# Residue replacements in an antibody Fv designed against a DUF5678 protein

The target is a DUF5678 domain-containing protein from unclassified Candidatus Altiarchaeales: METGEILKKDSEWLSENMAKLQESYEGKWIAIVNKKIIAFGKNFGEAFDLAKKKFPNINPLIDYVPKKEALIL

The starting antibody Fv is: VH: EVQLVESGGDLVKPGGSLKLSCAASGFSSFYYGQSWVRQTPDKRLEWVATIRASASNKYYPDSVKGRFTISRDNAKNTLYLQMSSLKSEDSAMYYCARFGLEGNKVKFYWGQGTLVTVSA VL: DIVMTQSPSSLTVTAGEKVTMSCTSSQSHSDSDSTNKDITWYQQKPGQPPKVLIYWGSRRASGVPDRFTGSGSGTDFTLTISSVQAEDLAVYYCQNSYGTTRTFGGGTKLELK

Folding the sequences together gives this model.
């Protein structure tokens, strides 16, 4: 599977799973390869560097996991 | 040969609306973030919106929150900024900016800007 | 919101001189490592859009000469130009990308004598 195709599928997976990811990674930057979180950090650069240390030849998807908004009733 | 070209800037009255576009060409790589940044007449830079890989990850400063909406069309490789309830302080040169990977290298791209003037 | 304060607002120097300009964040970082990856430095030459010089605190963007160095930690960050060239005439901006927000400093204008 080409790198661009993997990144597209991981982006879709991230969108579909955000609520679940917020349970464990709220407020973190996460790095994703093939629908698996392989690293995380407090900023983009940290997550990127940790991911590249594990998989130097793969371009991870990196994004921020936002905090859940307080429910307004 | 990566190019970002903004369009849609215009002269508009306060309270009006505009939709800005940023067409991207020459991209063959993954994109981490796409943003709008404006430069006011006094040369100050102000970030106005970011959209990330998950389209639900849209972020705005308080100065534009509720008035501006960032969006994208991946099939057209185009970024948008919908602006409403425009104020004189929204007058600026609006740039689109993008960062991502070309191969394994982090790359940054800026367009040339589109001018928005809000005047009575 | 984080406020980024740049100083000085302008500098006038002779070509070949070392230049240091600073950027101070209103928020105290508890991260004590020597790198703060939330900081980006931009160069804007007259009539051009901004261009990234330094990202993640200290990394040079592609094509940026070695004379540009970003450093700092906590709330205090610097951009250093080791030997100013004529083409370095520009305004320099810092940016903090803390969390989900982005804040620019007011800029430092570099002029040559």
């Amino acid at each position: 599977m080409e790198t661009g195709e993997i990144l597209k599928k991981d982006s879709e997976w991230l969108s579909e799973n955000m609520a679940k990811l917020q349970e464990s990674y709220e407020g973190k930057w996460i790095a994703i390869v093939n629908k698996k979180i392989i690293a995380f950090g407090k900023n983009f650069g940290e997550a990127f560097d940790l991911a590249k240390k594990k998989f130097p030849n793969i371009n991870p998807l990196i994004d921020y996991v936002p905090k859940k908004e307080a429910l307004i009733l | 040969e990566v190019q970002l070209v903004e369009s849609g800037g215009d002269l508009v009255k306060p309270g009006g609306s505009l939709k800005l576009s940023c067409a991207a060409s020459g991209f063959s790589s993954f994109y981490y973030g796409q943003s709008w940044v404006r430069q006011t007449p006094d040369k100050r830079l102000e970030w106005v919106a970011t959209i990330r890989a998950s389209a639900s990850n849209k972020y705005y400063p308080d100065s534009v929150k509720g008035r501006f909406t960032i969006s994208r069309d991946n099939a057209k490789n185009t970024l948008y900024l919908q602006m409403s309830s425009l104020k004189s302080e929204d007058s600026a040169m609006y740039y689109c900016a993008r960062f991502g990977l070309e191969g394994n290298k982090v790359k940054f791209y800026w367009g040339q800007g589109t001018l928005v003037t809000v005047s009575a | 919101d984080i406020v980024m304060t740049q100083s000085p607002s302008s500098l006038t120097v002779t070509a070949g001189e070392k230049v240091t300009m600073s950027c101070t964040s209103s928020q105290s970082h508890s991260d004590s490592d020597s790198t703060n990856k939330d900081i980006t430095w931009y160069q804007q030459k007259p009539g051009q859009p901004p261009k990234v010089l330094i990202y993640w605190g200290s990394r040079r963007a592609s094509g940026v000469p070695d004379r540009f160095t970003g450093s700092g930690s906590g709330t205090d960050f610097t951009l250093t130009i080791s030997s100013v060239q004529a083409e370095d005439l520009a305004v320099y901006y810092c940016q903090n990308s803390y969390g989900t927000t982005r804040t620019f400093g007011g800029g430092t204008k570099l002029e040559l004598k």

Numbering runs sequentially along each chain, without an antibody scheme. The target site combines hydrophobic residues (L7, F44, F48, L61, I62) with charged ones (K42, D49, D63). Heavy-chain loops cover the strand from L61 to Y64 and nearby helices, while light-chain loops chiefly meet the stretch from K42 to D49. Every structure and effect described here is computed, with nothing measured in a laboratory.

## Round 1: heavy-chain Y32D and L101I, light-chain W56Y

Heavy-chain Y32 contacts target F44, L61 and I62, heavy-chain L101 meets F48 and N59, and light-chain W56 covers F44, G45 and F48. Replacing all three is predicted to diminish binding sharply, so the starting design remains the current lead. No reliable pose emerges. Disrupting the aromatic cover over target F44 is a plausible cause.

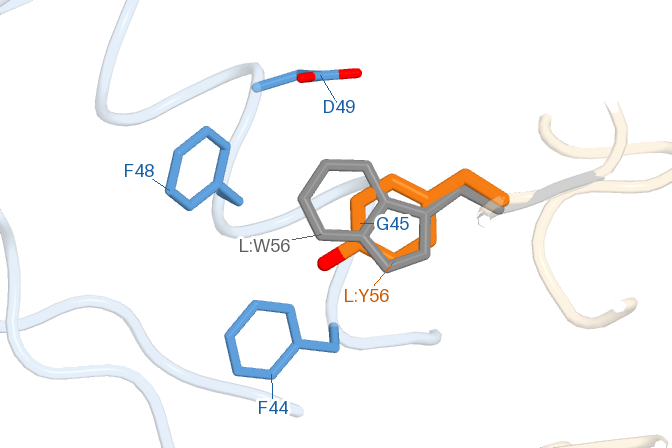
Light-chain W56Y is overlaid on the earlier pose, with the old side chain gray, the new orange, and target F44, G45, F48 and D49 blue. Each close-up shows one of several predicted models, with close polar atoms joined by dashes; the text counts only contacts that most of the models share.

## Round 2: heavy-chain F99L and G103K, light-chain W56L

Heavy-chain F99 rests on target F44, the heavy-chain G103 backbone hydrogen-bonds to N59, and light-chain W56 spans F44 and F48. Computed binding goes down steeply, and the complex cannot be modelled with confidence. Both rounds so far remove W56, suggesting that its broad ring matters, although neither isolates it.

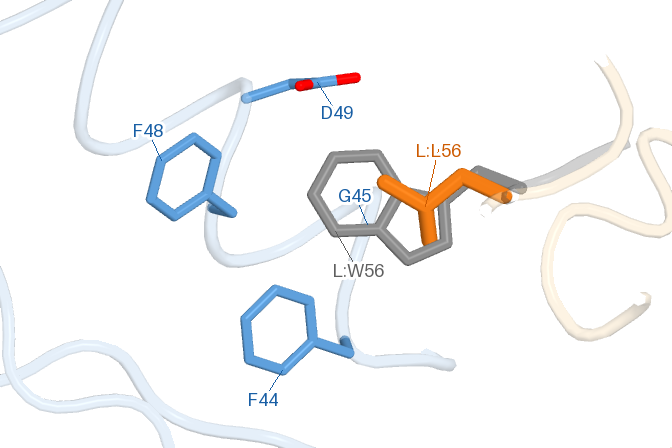
Light-chain W56L is shown with target F44, G45, F48 and D49.

## Round 3: heavy-chain F99W, light-chain D31S

Heavy-chain F99 touches target F44, and light-chain D31 forms a salt bridge with target K42. The replacements are expected to reduce affinity. W99 still meets F44, but S31 only grazes K42, making the lost charge pair the likelier cause.

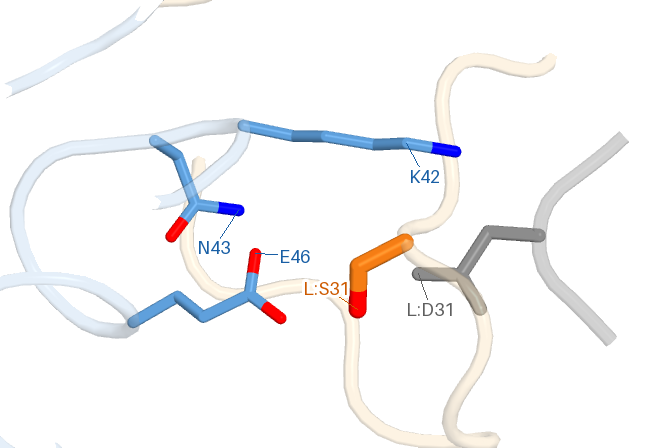
Light-chain D31S is shown with target K42, N43 and E46.

## Round 4: heavy-chain R52S, light-chain K37R

Heavy-chain R52 lies against target W29 and D63, while light-chain K37 touches G45 and pairs with D49. Predicted binding is about the same, and the current lead stays. R37 preserves the salt bridge. S52 scarcely reaches D63, but new contacts from neighbouring heavy-chain residues may compensate.

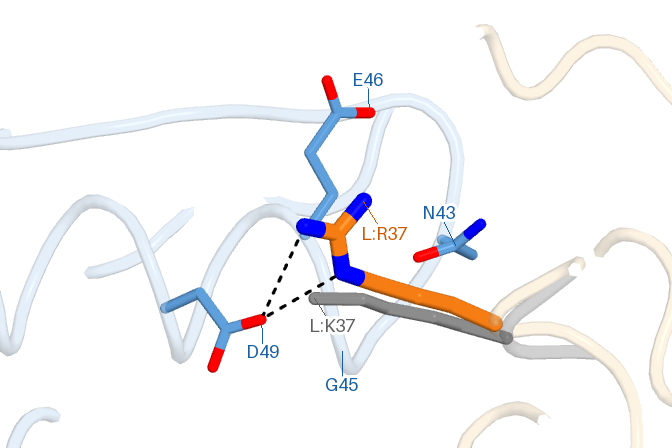
Light-chain K37R is shown with target N43, G45, E46 and D49.

## Round 5: heavy-chain L101I, light-chain H29L and T100S

Heavy-chain L101 contacts target F48 and N59, light-chain T100 contacts Y64, and light-chain H29 has no stable partner. Expected affinity hardly moves, and nothing is retained. I101 and S100 keep those partners, as conservative replacements often do. Light-chain K37 loses its salt bridge, perhaps offset by light-chain N36 bonding to target N43 and G45.

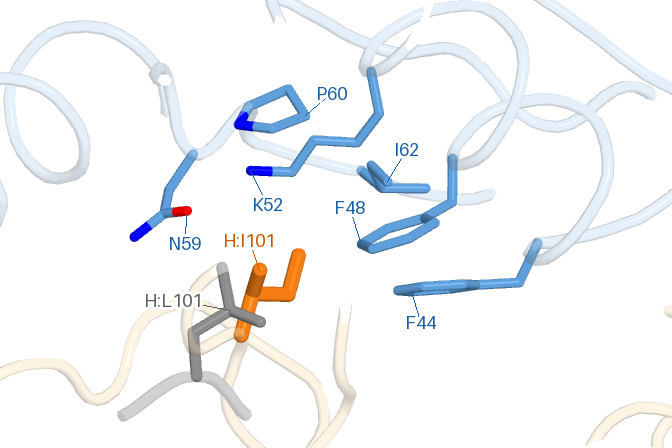
Heavy-chain L101I is shown with target F44, F48, K52, N59, P60 and I62.

## Round 6: heavy-chain F30Y, light-chain K37Q

Heavy-chain F30 sits on target L7 and L61, and light-chain K37 pairs with D49. Computed binding holds level, leaving the current lead in place. Y30 keeps L7 and hydrogen-bonds to the target backbone at N59 and P60. Q37 disengages, but light-chain N36 bonds to D49, possibly standing in for it.

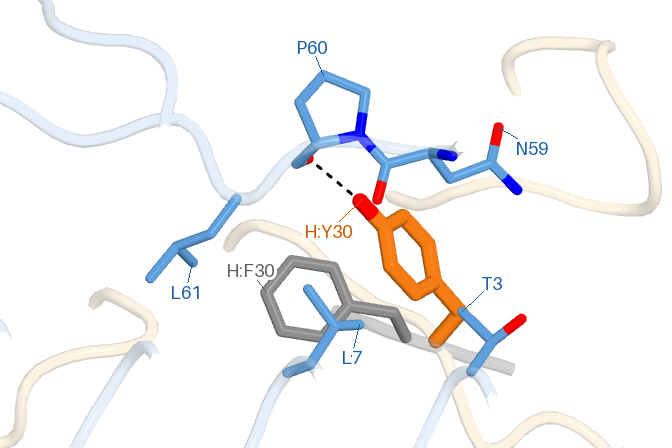
Heavy-chain F30Y is shown with target T3, L7, N59, P60 and L61.

## Round 7: heavy-chain S29F, S56T and L101I

Neither serine steadily touches the target, whereas L101, in CDR-H3, meets target F48 and N59. This combination is predicted to boost binding and becomes the current lead. I101 now contacts target F44 and F48, T56 brushes M18, and F29 has no stable partner. Better hydrophobic packing may contribute, but L101I also appeared in the neutral round 5, so the contacts leave the gain largely unexplained.

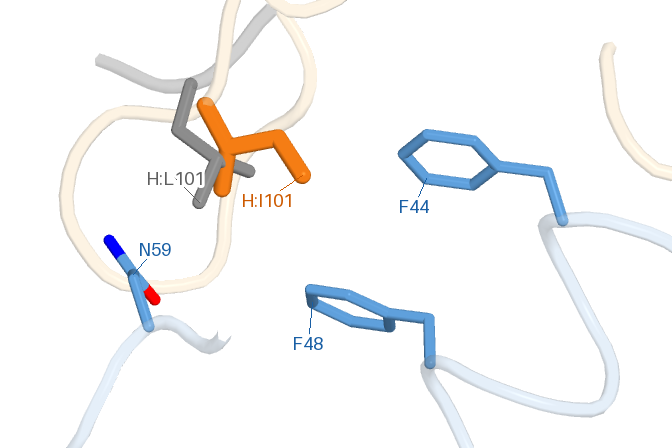
Heavy-chain L101I is shown with target F44, F48 and N59.

## Round 8: heavy-chain F30W, light-chain S32L

Heavy-chain F30 covers target L7 and L61, and light-chain S32 grazes K42. The pair is predicted to destabilize the complex. W30 shifts to target K8, L32 makes no lasting contact, and hydrogen bonds to target N43 and N59 disappear elsewhere. Tryptophan may be too bulky where phenylalanine and tyrosine fit.

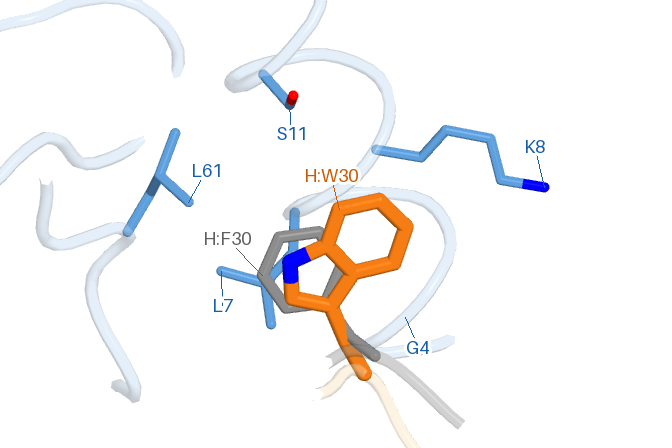
Heavy-chain F30W is shown with target G4, L7, K8, S11 and L61.

## Round 9: heavy-chain E102D, light-chain N36V and T100G

Heavy-chain E102 skims target N59, light-chain N36 has no steady partner, and light-chain T100 leans on Y64. Computed binding goes down. D102 and V36 are unengaged, and G100 only brushes target W29 and Y64. Lost threonine packing may be responsible, along with the loss of the same hydrogen bonds as in round 8.

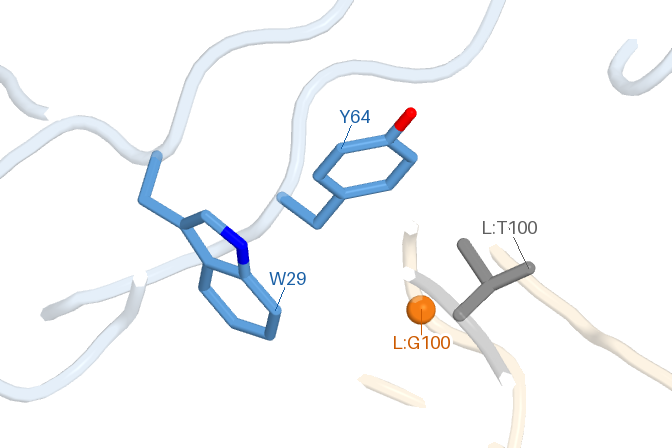
Light-chain T100G is shown with target W29 and Y64.

## Round 10: light-chain D31I and R59Q

D31 and R59 form salt bridges with target K42 and D49, respectively. Neutralizing both is expected to reduce affinity greatly. With no dependable pose, new contacts cannot be assigned, but the result suggests that at least one of these charge pairs anchors the light chain.

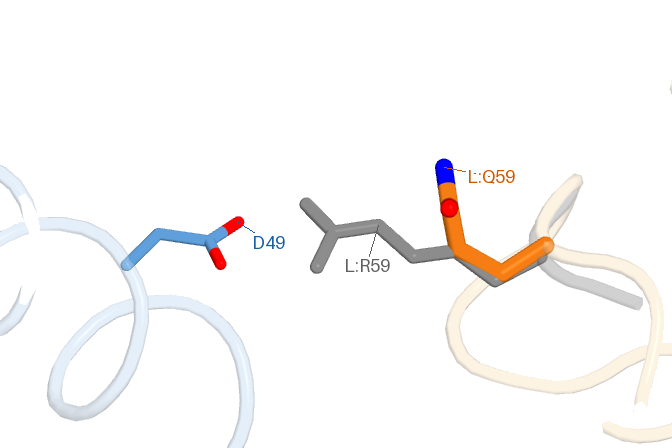
Light-chain R59Q is overlaid on the earlier pose beside target D49.

## Round 11: heavy-chain A55D, light-chain K37Y and R102S

Heavy-chain A55 grazes target S15, light-chain K37 pairs with D49, and light-chain R102 lacks a steady contact. Predicted binding is essentially unchanged, and the current lead stands. Y37 lies along target N43, G45 and E46 and hydrogen-bonds to D49, apparently an adequate substitute for the salt bridge. D55 and S102 remain peripheral.

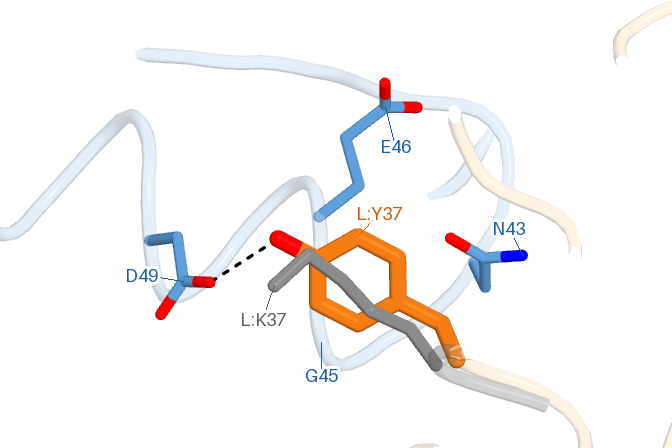
Light-chain K37Y is shown with target N43, G45, E46 and D49.

## Round 12: heavy-chain Y32W and N57R, light-chain D31Q

Heavy-chain Y32 contacts target L7, F44, L61 and I62, heavy-chain N57 hydrogen-bonds to D63 and the Y64 backbone, and light-chain D31 pairs with K42. The replacements are predicted to destabilize the complex severely. W32 reaches target F48 but leaves L7 and I62, R57 trades its hydrogen bonds for a D63 salt bridge, and Q31 nearly releases K42. Heavy-chain S54 also loses contacts, so a disturbed CDR-H2 may compound the missing K42 charge pair.

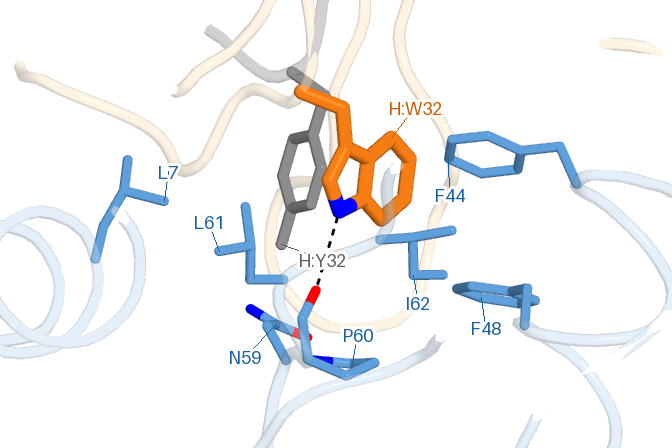
Heavy-chain Y32W is shown with target L7, F44, F48 and N59 through I62.

## Round 13: heavy-chain R52G and G100A

R52 rests on target W29 and, in the current lead, forms a salt bridge with D63; G100 has no stable contact. Computed binding goes up, and this variant becomes the current lead. G52 hardly reaches D63 and A100 stays unengaged, so the benefit is probably indirect. In CDR-H1, heavy-chain F29 gains target G4 and heavy-chain Y31 gains L7 and K8, while heavy-chain F30 withdraws. Because R52S accompanied no gain in round 4, removing arginine may not suffice; glycine's flexibility or the new alanine could matter.

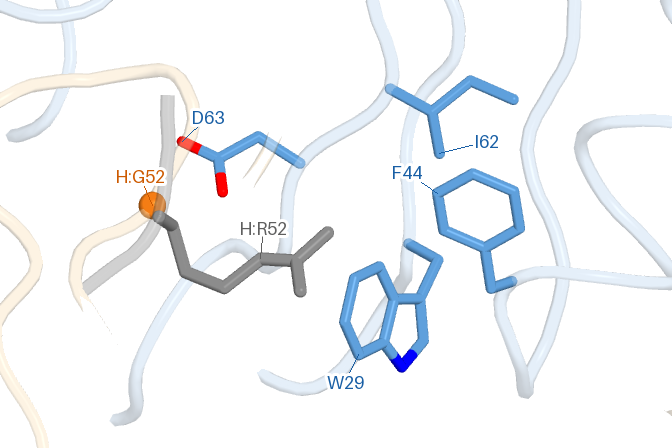
Heavy-chain R52G is shown with target W29, F44, I62 and D63.

## Round 14: heavy-chain F29Y, Y32L and I101N

F29 touches target G4, Y32 covers target L7 and L61, and I101 nestles among target F48, N59, P60 and I62. These replacements are predicted to diminish binding. Y29 disengages, L32 moves to F44, and N101 keeps only F48 while hydrogen-bonding to target K52. The new polar contact probably cannot repay the lost hydrophobic packing.

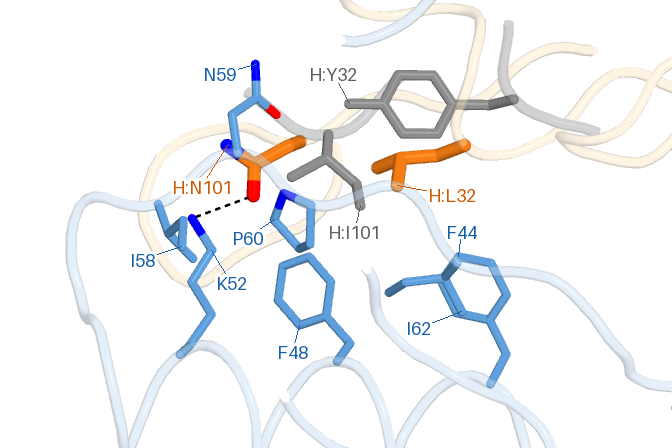
Heavy-chain I101N and Y32L are shown with target F44, F48, K52, I58, N59, P60 and I62.

## Round 15: light-chain Y98D and R102S

In CDR-L3, Y98 has no steady target contact and R102 merely brushes target W29. The pair is expected to reduce affinity. D98 grazes target W29, N43 and F44, and S102 has no partner. These contacts explain little, though R102S was tolerated in round 11, which points tentatively to Y98D.

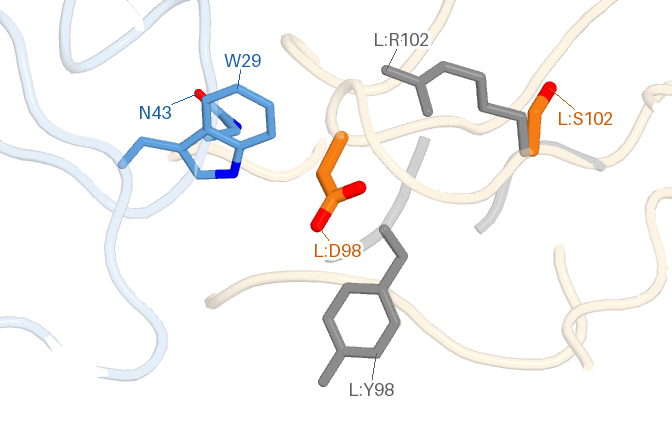
Light-chain Y98D and R102S are shown with target W29 and N43.

## The resulting design and the target's preferences

The best design comes from round 13 and carries heavy-chain S29F, R52G, S56T, G100A and L101I. Together they are expected to enhance affinity greatly over the start.

Its sequence is: VH: EVQLVESGGDLVKPGGSLKLSCAASGFSFFYYGQSWVRQTPDKRLEWVATIGASATNKYYPDSVKGRFTISRDNAKNTLYLQMSSLKSEDSAMYYCARFAIEGNKVKFYWGQGTLVTVSA VL: DIVMTQSPSSLTVTAGEKVTMSCTSSQSHSDSDSTNKDITWYQQKPGQPPKVLIYWGSRRASGVPDRFTGSGSGTDFTLTISSVQAEDLAVYYCQNSYGTTRTFGGGTKLELK

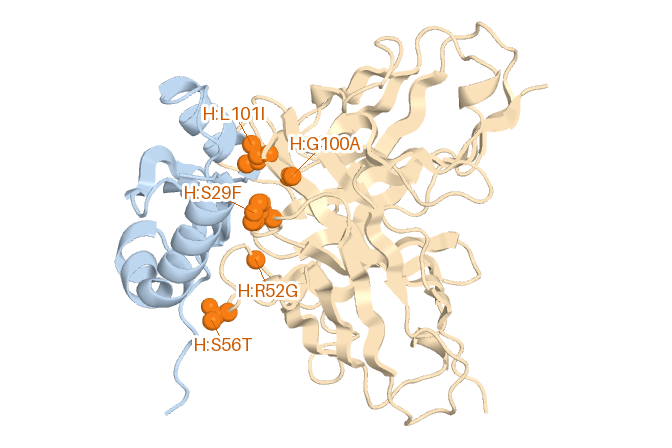
The final complex shows the target in pale blue, the binder in pale orange, and side chains differing from the start as orange spheres.

The predictions favor hydrophobic cover over target F44 and F48, supplied by light-chain W56 and heavy-chain F99, I101 and V106, with the rings of heavy-chain Y31 and Y32 against target L7. Around target D63, they favor a compact CDR-H2 that hydrogen-bonds through heavy-chain A53, S54 and N57. They also favor an acid at light-chain 31 facing target K42, a base at light-chain 59 facing target D49, and a small side chain at light-chain 100 against target Y64. Light-chain 37 accepts several polar side chains.

Since every round combines replacements, individual warnings remain inferences. The predictions argue against shrinking light-chain W56, neutralizing light-chain D31 and R59, replacing heavy-chain Y32, placing tryptophan at heavy-chain 30 or arginine at heavy-chain 57, and making heavy-chain 101 polar or light-chain 98 acidic.